# Mutating an antibody against a CheW-like domain-containing protein

Target, a CheW-like domain-containing protein: MIDDKEEISTLVELESFLTLVENGGLGLENVAGIALAVHNSSGRPFVAVLDDNHQLLLGRWVTQEVFENGKDLVRVGPKQRH

Starting antibody Fv, numbered sequentially along each chain: VH: QVQLQESGPGLVKPSETLSLTCTVSGFSGQPLVIHWVRQAPGKGLEWLGVIDTDGDTRYNTPFTSRLTISVDTSKNQFSLKLSSVTAADTAVYYCARLRIGNGHHWGQGTLVTVSS VL: EIVLTQSPDFQSVTPKEKVTITCRASQSINKLLHWYQQKPDQSPKLLIKHASTLQSGIPSRFSGSGSGTDFTLTINSLEAEDAATYYCQQIYELPYTFGQGTKLEIK

In silico complex, binder last:
Amino acid sequence: MIDDKEEISTLVELESFLTLVENGGLGLENVAGIALAVHNSSGRPFVAVLDDNHQLLLGRWVTQEVFENGKDLVRVGPKQRH
Amino acid sequence: QVQLQESGPGLVKPSETLSLTCTVSGFSGQPLVIHWVRQAPGKGLEWLGVIDTDGDTRYNTPFTSRLTISVDTSKNQFSLKLSSVTAADTAVYYCARLRIGNGHHWGQGTLVTVSS
Amino acid sequence: EIVLTQSPDFQSVTPKEKVTITCRASQSINKLLHWYQQKPDQSPKLLIKHASTLQSGIPSRFSGSGSGTDFTLTINSLEAEDAATYYCQQIYELPYTFGQGTKLEIK
Repeated sequence: MIDDKEEISTLVELESFLTLVENGGLGLENVAGIALAVHNSSGRPFVAVLDDNHQLLLGRWVTQEVFENGKDLVRVGPKQRH
Repeated sequence: QVQLQESGPGLVKPSETLSLTCTVSGFSGQPLVIHWVRQAPGKGLEWLGVIDTDGDTRYNTPFTSRLTISVDTSKNQFSLKLSSVTAADTAVYYCARLRIGNGHHWGQGTLVTVSS
Repeated sequence: EIVLTQSPDFQSVTPKEKVTITCRASQSINKLLHWYQQKPDQSPKLLIKHASTLQSGIPSRFSGSGSGTDFTLTINSLEAEDAATYYCQQIYELPYTFGQGTKLEIK
């Protein structure tokens, strides 16, 4: 489910979100990966938190700028899956 | 592999602006998020603020009126300016990467003394 | 802003003894707490990430525990080289904050 919260608009905000997810701050279980993706029906970019079956646990809308510039922040985390 | 190095003048007069540079090496131009932290002699660590390579910032509340953090991506340099300094601003200043997934690193720190 | 309160502020300890340092957060931060060691004239050194995960190269006599608001750093058999100041840091939300520090000395 992609959260209706205001979109992540800076890399600082993205880093804070990634830290919160990776360490259980949102209460998500079975997090296996985090990826940047595009929502098919709306064309909107988002950051996806995924489980072992590649199912979406949580999504957050991001700006196009964050989508383009945030890829290496998402990839560098330990053992992240895309 | 990524290294951070602070540099600046070491001595600043009261009421003037303290200016520091953090030079980042050992990376291939990927986006960075750089934090600034200071430590007055004999005191604890104080988080000042953060910047990303797009120039977006967050400042700790007590510093919002005096602190400017900026980036020059062409030089891989992050800068800190603190205006209207007093003796209370005497500290070792660090730049750091604080998220483990991005490589957790602190610079060596640079002492800035505010003195007439 | 999340306030971190460490205890004690200072402790003088005999080598080989067990040392316990606590950090209390003003609100829940789950496990988003780091422990640092800092020796004079050095930058902080990360010991423990995420409350309990020991960093590579850190001796196994160091351990961390806790979740929520109450966190503990333990040194099970203190060595002379462990004389330093120890800080907790929360990374749950900006502004990131540090505890006031705990200075350990060797008797």

All structures here were computed, so read every effect on binding as a prediction rather than a measurement.

## 1. Heavy-chain position 58

The first design changed R to L at heavy-chain position 58, where R58 formed a salt bridge with target E13. When it came to this mutation, predicted binding stayed about where it was, and the starting design remained the best so far. L58 made no lasting contact with the target, which suggested that the salt bridge had contributed little.

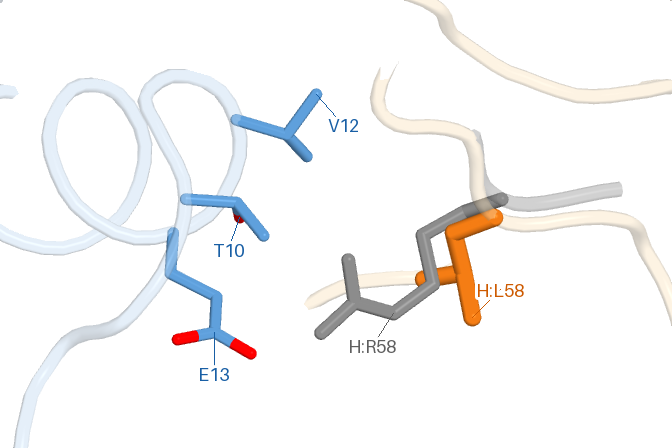
R to L at heavy-chain position 58, with the old side chain in gray, the new one in orange, and target T10, V12 and E13 in blue. Each close-up shows one of several predicted models, with close polar atoms joined by dashes; the text goes by what most predictions agree on, which may be fewer bonds.

## 2. Heavy-chain positions 54 and 99

This design combined two heavy-chain mutations, D to Y at position 54 and R to N at position 99. D54 rested against target L11 and N69, hydrogen bonding to the latter. R99 lay along target E15 and L18 and formed a salt bridge with E22.

Carrying both mutations, the modeled complex appeared less stable than that of the best design so far. No reliable binding arrangement emerged, and the effects of the two changes could not be separated.

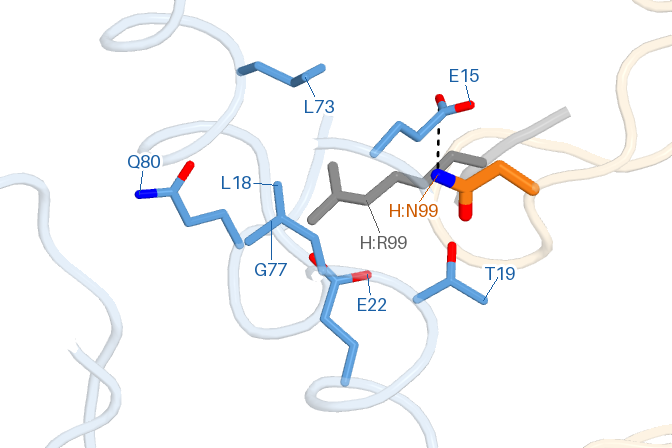
R to N at heavy-chain position 99, with target residues including E15, L18 and E22.

## 3. Light-chain position 96

Next came Y to R at light-chain position 96, where Y96 only grazed target S16. According to the prediction, this variant bound worse than the best design so far. Its placement on the target was uncertain, and so faint an original contact did not explain the loss.

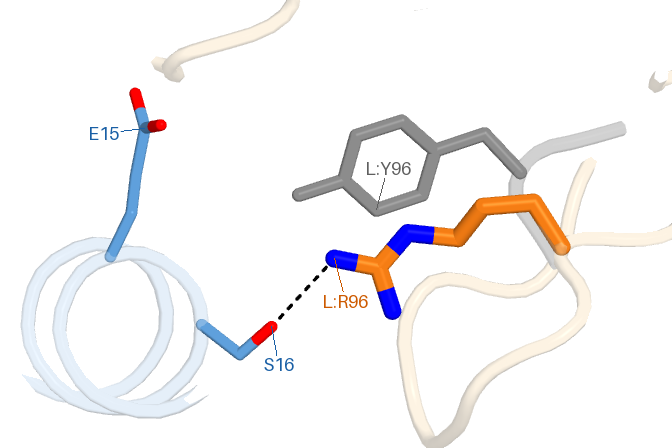
Y to R at light-chain position 96, with target E15 and S16.

## 4. Heavy-chain position 99

Changing R to G at heavy-chain position 99 removed the side chain that reached target E15, L18 and E22. The antibody bearing this mutation underperformed the best design so far in predicted binding, and it could not be positioned reliably. Arginine probably suited this helical surface because it offered both a long stem for packing and a positive tip for target E22.

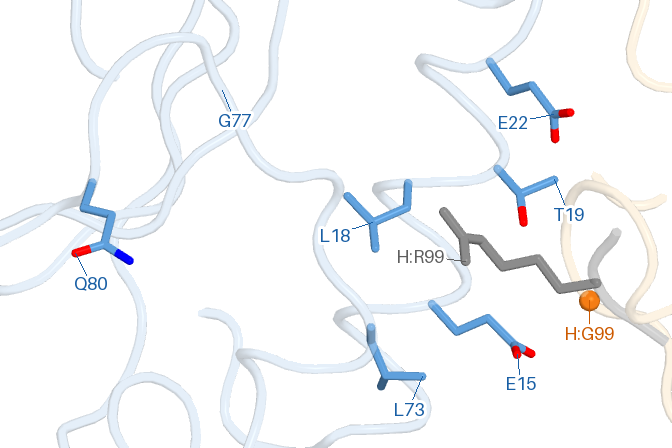
R to G at heavy-chain position 99, with target residues including E15, L18 and E22.

## 5. Heavy-chain position 101

This design changed G to F at heavy-chain position 101, whose backbone hydrogen bonded to that of target G77. The prediction made it a loser for binding compared with the best design so far. The model gave no dependable view of the new contacts, but a bulky ring may have crowded the interface or restricted a loop shape that glycine allowed.

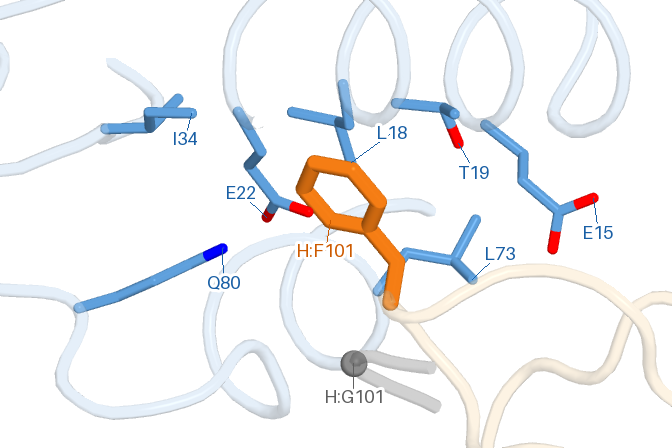
G to F at heavy-chain position 101, overlaid on the earlier pose, with target residues including L18, E22 and L73.

## 6. Heavy-chain position 52

The mutation was D to Y at heavy-chain position 52. D52 sat against target L11 and V12 and hydrogen bonded to their backbone. Predicted binding under this mutation was impaired relative to the best design so far, and the complex had no clear geometry.

Target L11 and V12 began a helix, where backbone NH groups typically lack partners. A short, negative aspartate can cap such a helix end, which tyrosine probably could not do.

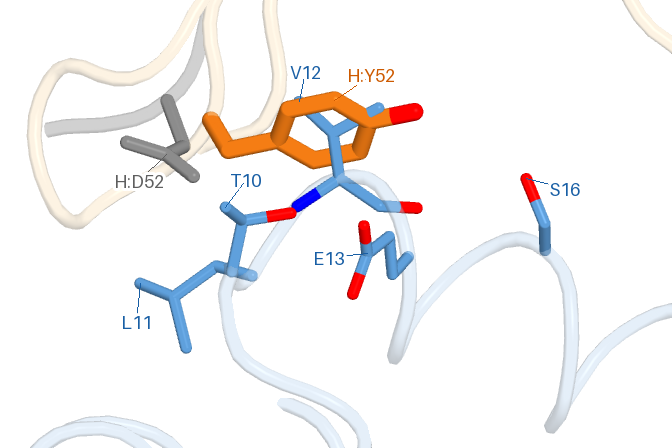
D to Y at heavy-chain position 52, overlaid on the earlier pose, with target residues including T10, L11 and V12.

## 7. Heavy-chain positions 31 and 58

Still built on the starting antibody, this design paired P to K at heavy-chain position 31 with R to K at heavy-chain position 58. P31 touched target D72, and R58 formed the salt bridge with target E13. When it came to this pair, predicted binding got far better, and both mutations were carried forward in the new best design so far.

K31 lay against target L11, N69 and D72, and its backbone hydrogen bonded to D72, while K58 held no steady contact. Unlike proline, lysine has a backbone NH to donate. That offered a plausible explanation, although this design alone could not assign the gain to either mutation.

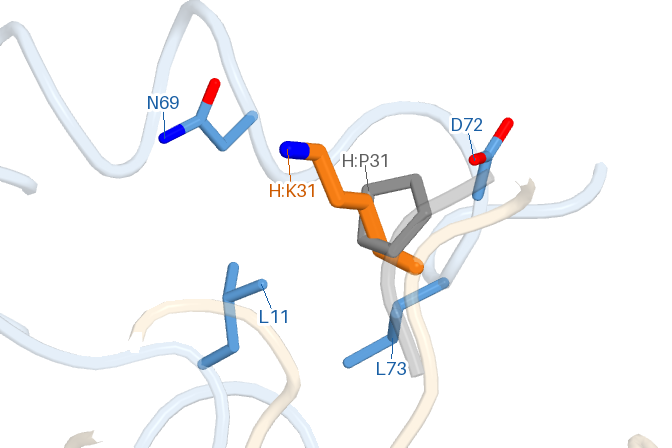
P to K at heavy-chain position 31, with target L11, N69, D72 and L73.

## 8. Heavy-chain position 99 and light-chain position 94

Here R to N at heavy-chain position 99 accompanied L to R at light-chain position 94. Besides contacting target E15, L18 and E22, R99 by then hydrogen bonded to the backbone of target L73. L94 merely brushed target V12 and S16.

Carrying these mutations, the computed complex appeared far less stable than that of the best design so far, and its arrangement was unresolved. Losing the arginine contacts was a likely cause, as in design 4, but the new light-chain charge could also have mattered.

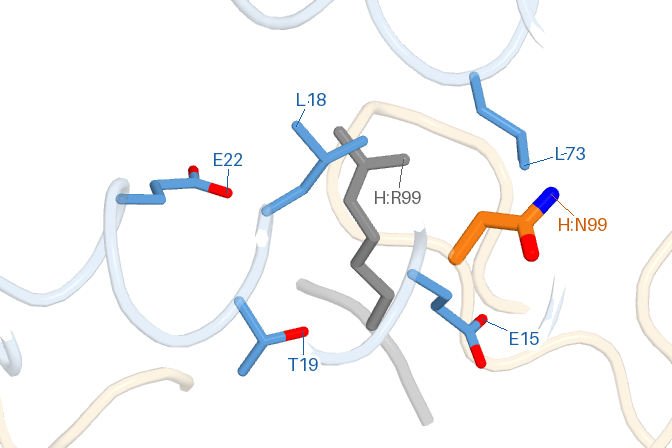
R to N at heavy-chain position 99, with target E15, L18, T19, E22 and L73.

## 9. Heavy-chain position 30

This design changed Q to Y at heavy-chain position 30, where Q30 leaned on target D72. According to the prediction, the variant bound far worse than the best design so far.

The antibody shifted, with Y30 touching target V31 and forming a backbone-to-backbone hydrogen bond with target E22. Hydrogen bonds disappeared between heavy-chain H35 and target E15, heavy-chain D54 and target N69, and light-chain N30 and target G25. The new contacts apparently did not repay those losses.

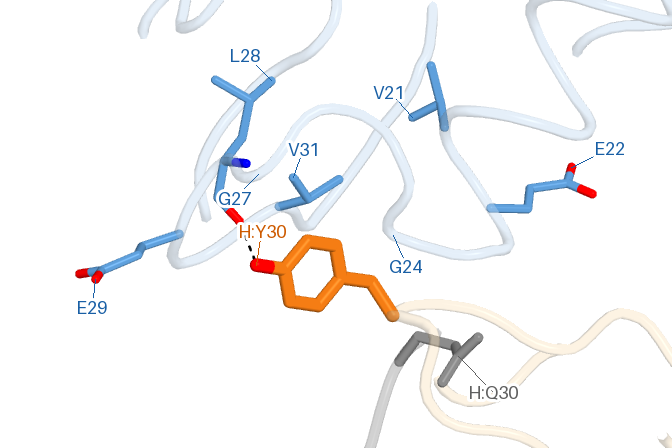
Q to Y at heavy-chain position 30, with the old antibody overlaid on the new pose and target residues including E22 and V31.

## 10. Heavy-chain position 52

Changing D to M at heavy-chain position 52 replaced the residue that hydrogen bonded to the backbone of target L11 and V12. The antibody bearing methionine was predicted to underperform the best design so far by a wide margin, and it had no trustworthy placement. Flexible methionine, like aromatic tyrosine, lacked the compact carboxylate that this helix end seemed to require.

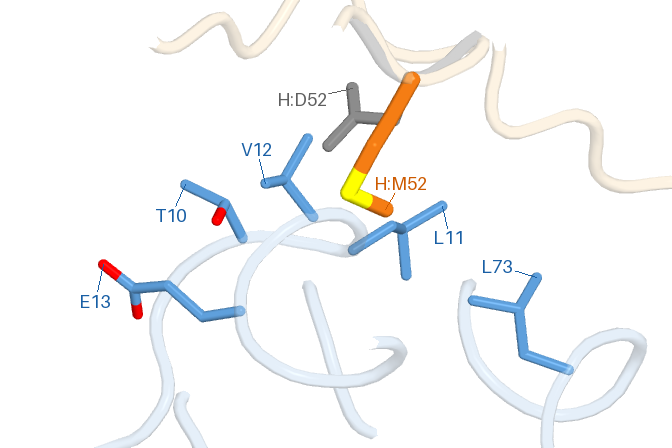
D to M at heavy-chain position 52, overlaid on the earlier pose, with target residues including T10, L11 and V12.

## 11. Heavy-chain position 54

The next mutation was D to T at heavy-chain position 54. D54 hydrogen bonded to target N69 and lay near the likewise negative target E65. The prediction made this a winner for binding over the best design so far, and it was carried forward.

T54 nestled against target L11 and N69. A small, neutral side chain probably relieved the repulsion from E65, and this, with the packing, seemed to outweigh the lost hydrogen bond.

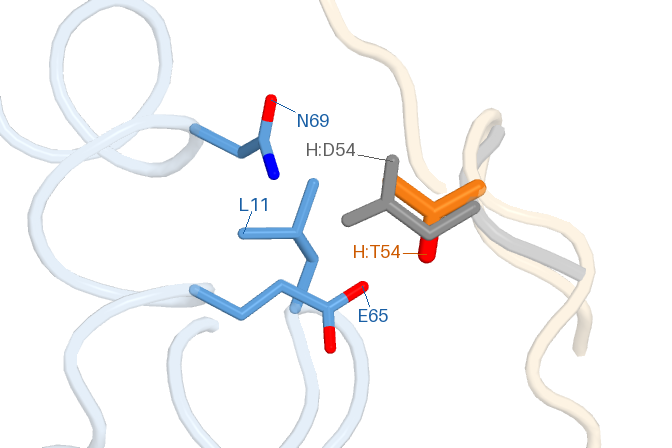
D to T at heavy-chain position 54, with target L11, E65 and N69.

## 12. Heavy-chain positions 29 and 99

This design joined G to V at heavy-chain position 29 with R to L at heavy-chain position 99. G29 scarcely reached target D72, whereas R99 engaged target E15, L18, E22 and L73.

Predicted binding under these mutations was severely impaired relative to the best design so far, leaving the new contacts uncertain. Leucine could not supply arginine's salt bridge or side-chain hydrogen bond, which may explain the loss, though V29 could also have distorted its loop.

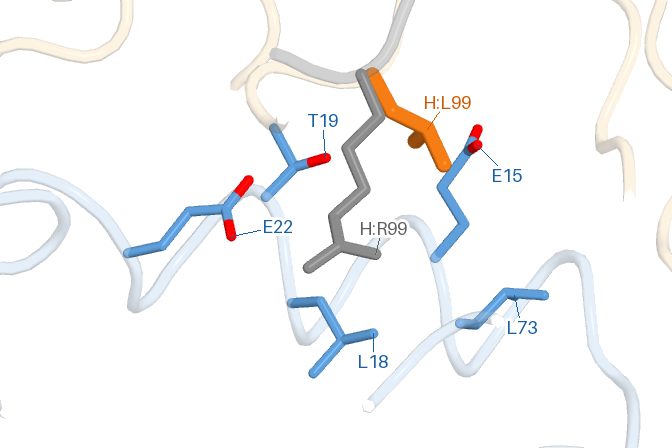
R to L at heavy-chain position 99, overlaid on the earlier pose, with target residues including E15, L18, E22 and L73.

## 13. Heavy-chain position 31

Changing K to P at heavy-chain position 31 restored the starting residue. K31 had rested on target L11 and N69, with its backbone hydrogen bonded to target D72. When it came to this reversal, predicted binding got worse than in the best design so far.

P31 kept no consistent contact with the target. By isolating position 31, this design supported the idea that lysine's packing and backbone NH had contributed to the gain in design 7.

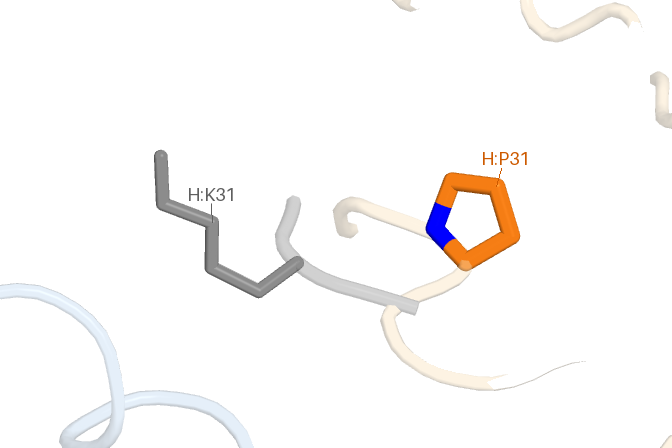
K to P at heavy-chain position 31, with the old antibody overlaid on the new pose and no target residue close enough to draw.

## 14. Light-chain position 32

This design changed L to A at light-chain position 32, where L32 pressed against target L20 and G25. Carrying alanine, the modeled complex appeared more stable than that of the best design so far, and the mutation was kept.

The backbones of light-chain A32 and K31 formed hydrogen bonds with those of target N23 and G24, respectively. Light-chain I91 gained contact with target N23, and light-chain L94 with target S16, while heavy-chain D56 no longer sat near the like charge of target E65. The smaller side chain probably let the light chain approach the target's helix end and adjoining loop more closely.

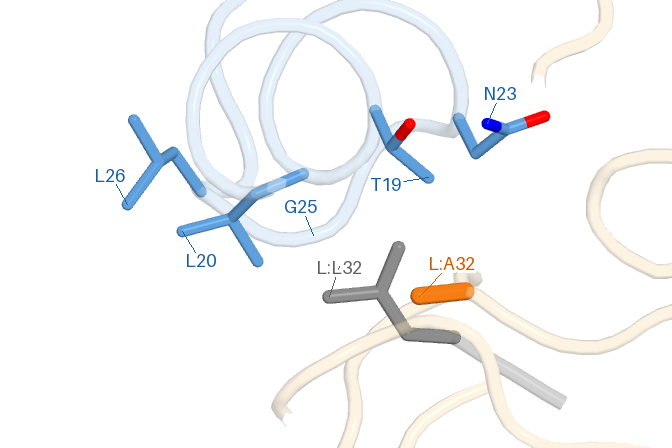
L to A at light-chain position 32, with target residues including L20, N23 and G25.

## 15. Heavy-chain position 31 and light-chain position 30

Here K to R at heavy-chain position 31 came with N to T at light-chain position 30. Heavy-chain K31 contacted target L11, N69 and D72, while light-chain N30 touched target G25 and hydrogen bonded to its backbone. According to the prediction, this variant bound far worse than the best design so far.

Heavy-chain R31 retained lysine's contacts and added a hydrogen bond to target N69. Heavy-chain Q30 gained a backbone hydrogen bond to target D72, and heavy-chain R99 packed against target E22. Light-chain T30 still touched target G25 but lacked the hydrogen bond, and the light-chain backbone bonds to target N23 and G24 vanished. Those losses probably outweighed the heavy-chain gains, although neither mutation was tested alone.

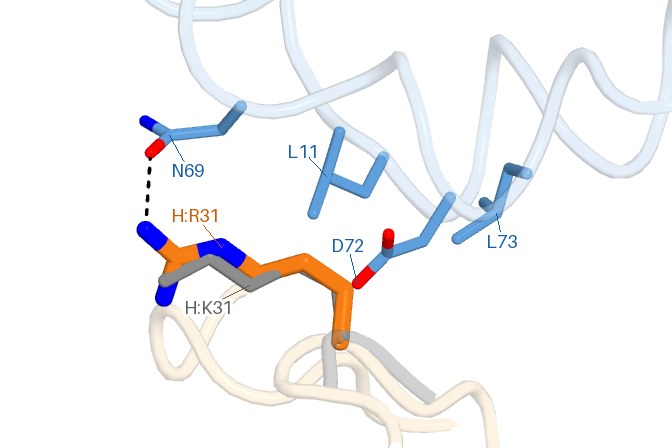
K to R at heavy-chain position 31, with target L11, N69, D72 and L73.

## What the predictions favored

Design 14 was the best overall, with far better predicted binding than the start. It carried heavy-chain K31, T54 and K58 and light-chain A32.

Its sequence: VH: QVQLQESGPGLVKPSETLSLTCTVSGFSGQKLVIHWVRQAPGKGLEWLGVIDTTGDTKYNTPFTSRLTISVDTSKNQFSLKLSSVTAADTAVYYCARLRIGNGHHWGQGTLVTVSS VL: EIVLTQSPDFQSVTPKEKVTITCRASQSINKALHWYQQKPDQSPKLLIKHASTLQSGIPSRFSGSGSGTDFTLTINSLEAEDAATYYCQQIYELPYTFGQGTKLEIK

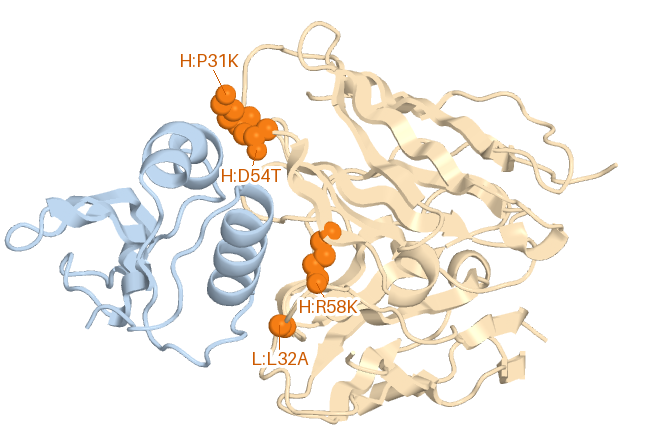
The whole final complex, with the target in pale blue, the antibody in pale orange and the side chains that differ from the start as orange spheres.

On the heavy chain, the predictions favored a short hydrogen-bond acceptor, D52, at the backbone of target L11 and V12, and a long, positive R99 reaching across target E15 and L18 to E22. They also favored K31, with a backbone NH available to target D72, a small, neutral T54 beside target L11, and glycine over phenylalanine at position 101. The salt bridge at position 58 appeared dispensable.

On the light chain, they favored a small A32, with backbone pairing to target N23 and G24 and the N30 hydrogen bond to target G25 intact.

The changes they argued against were proline at heavy-chain position 31, aromatic rings at heavy-chain positions 30 and 101, replacement of heavy-chain D52 or R99, and arginine at light-chain position 96. Extra contacts were not favored when they came at the expense of the light chain's hydrogen bonds to the target backbone.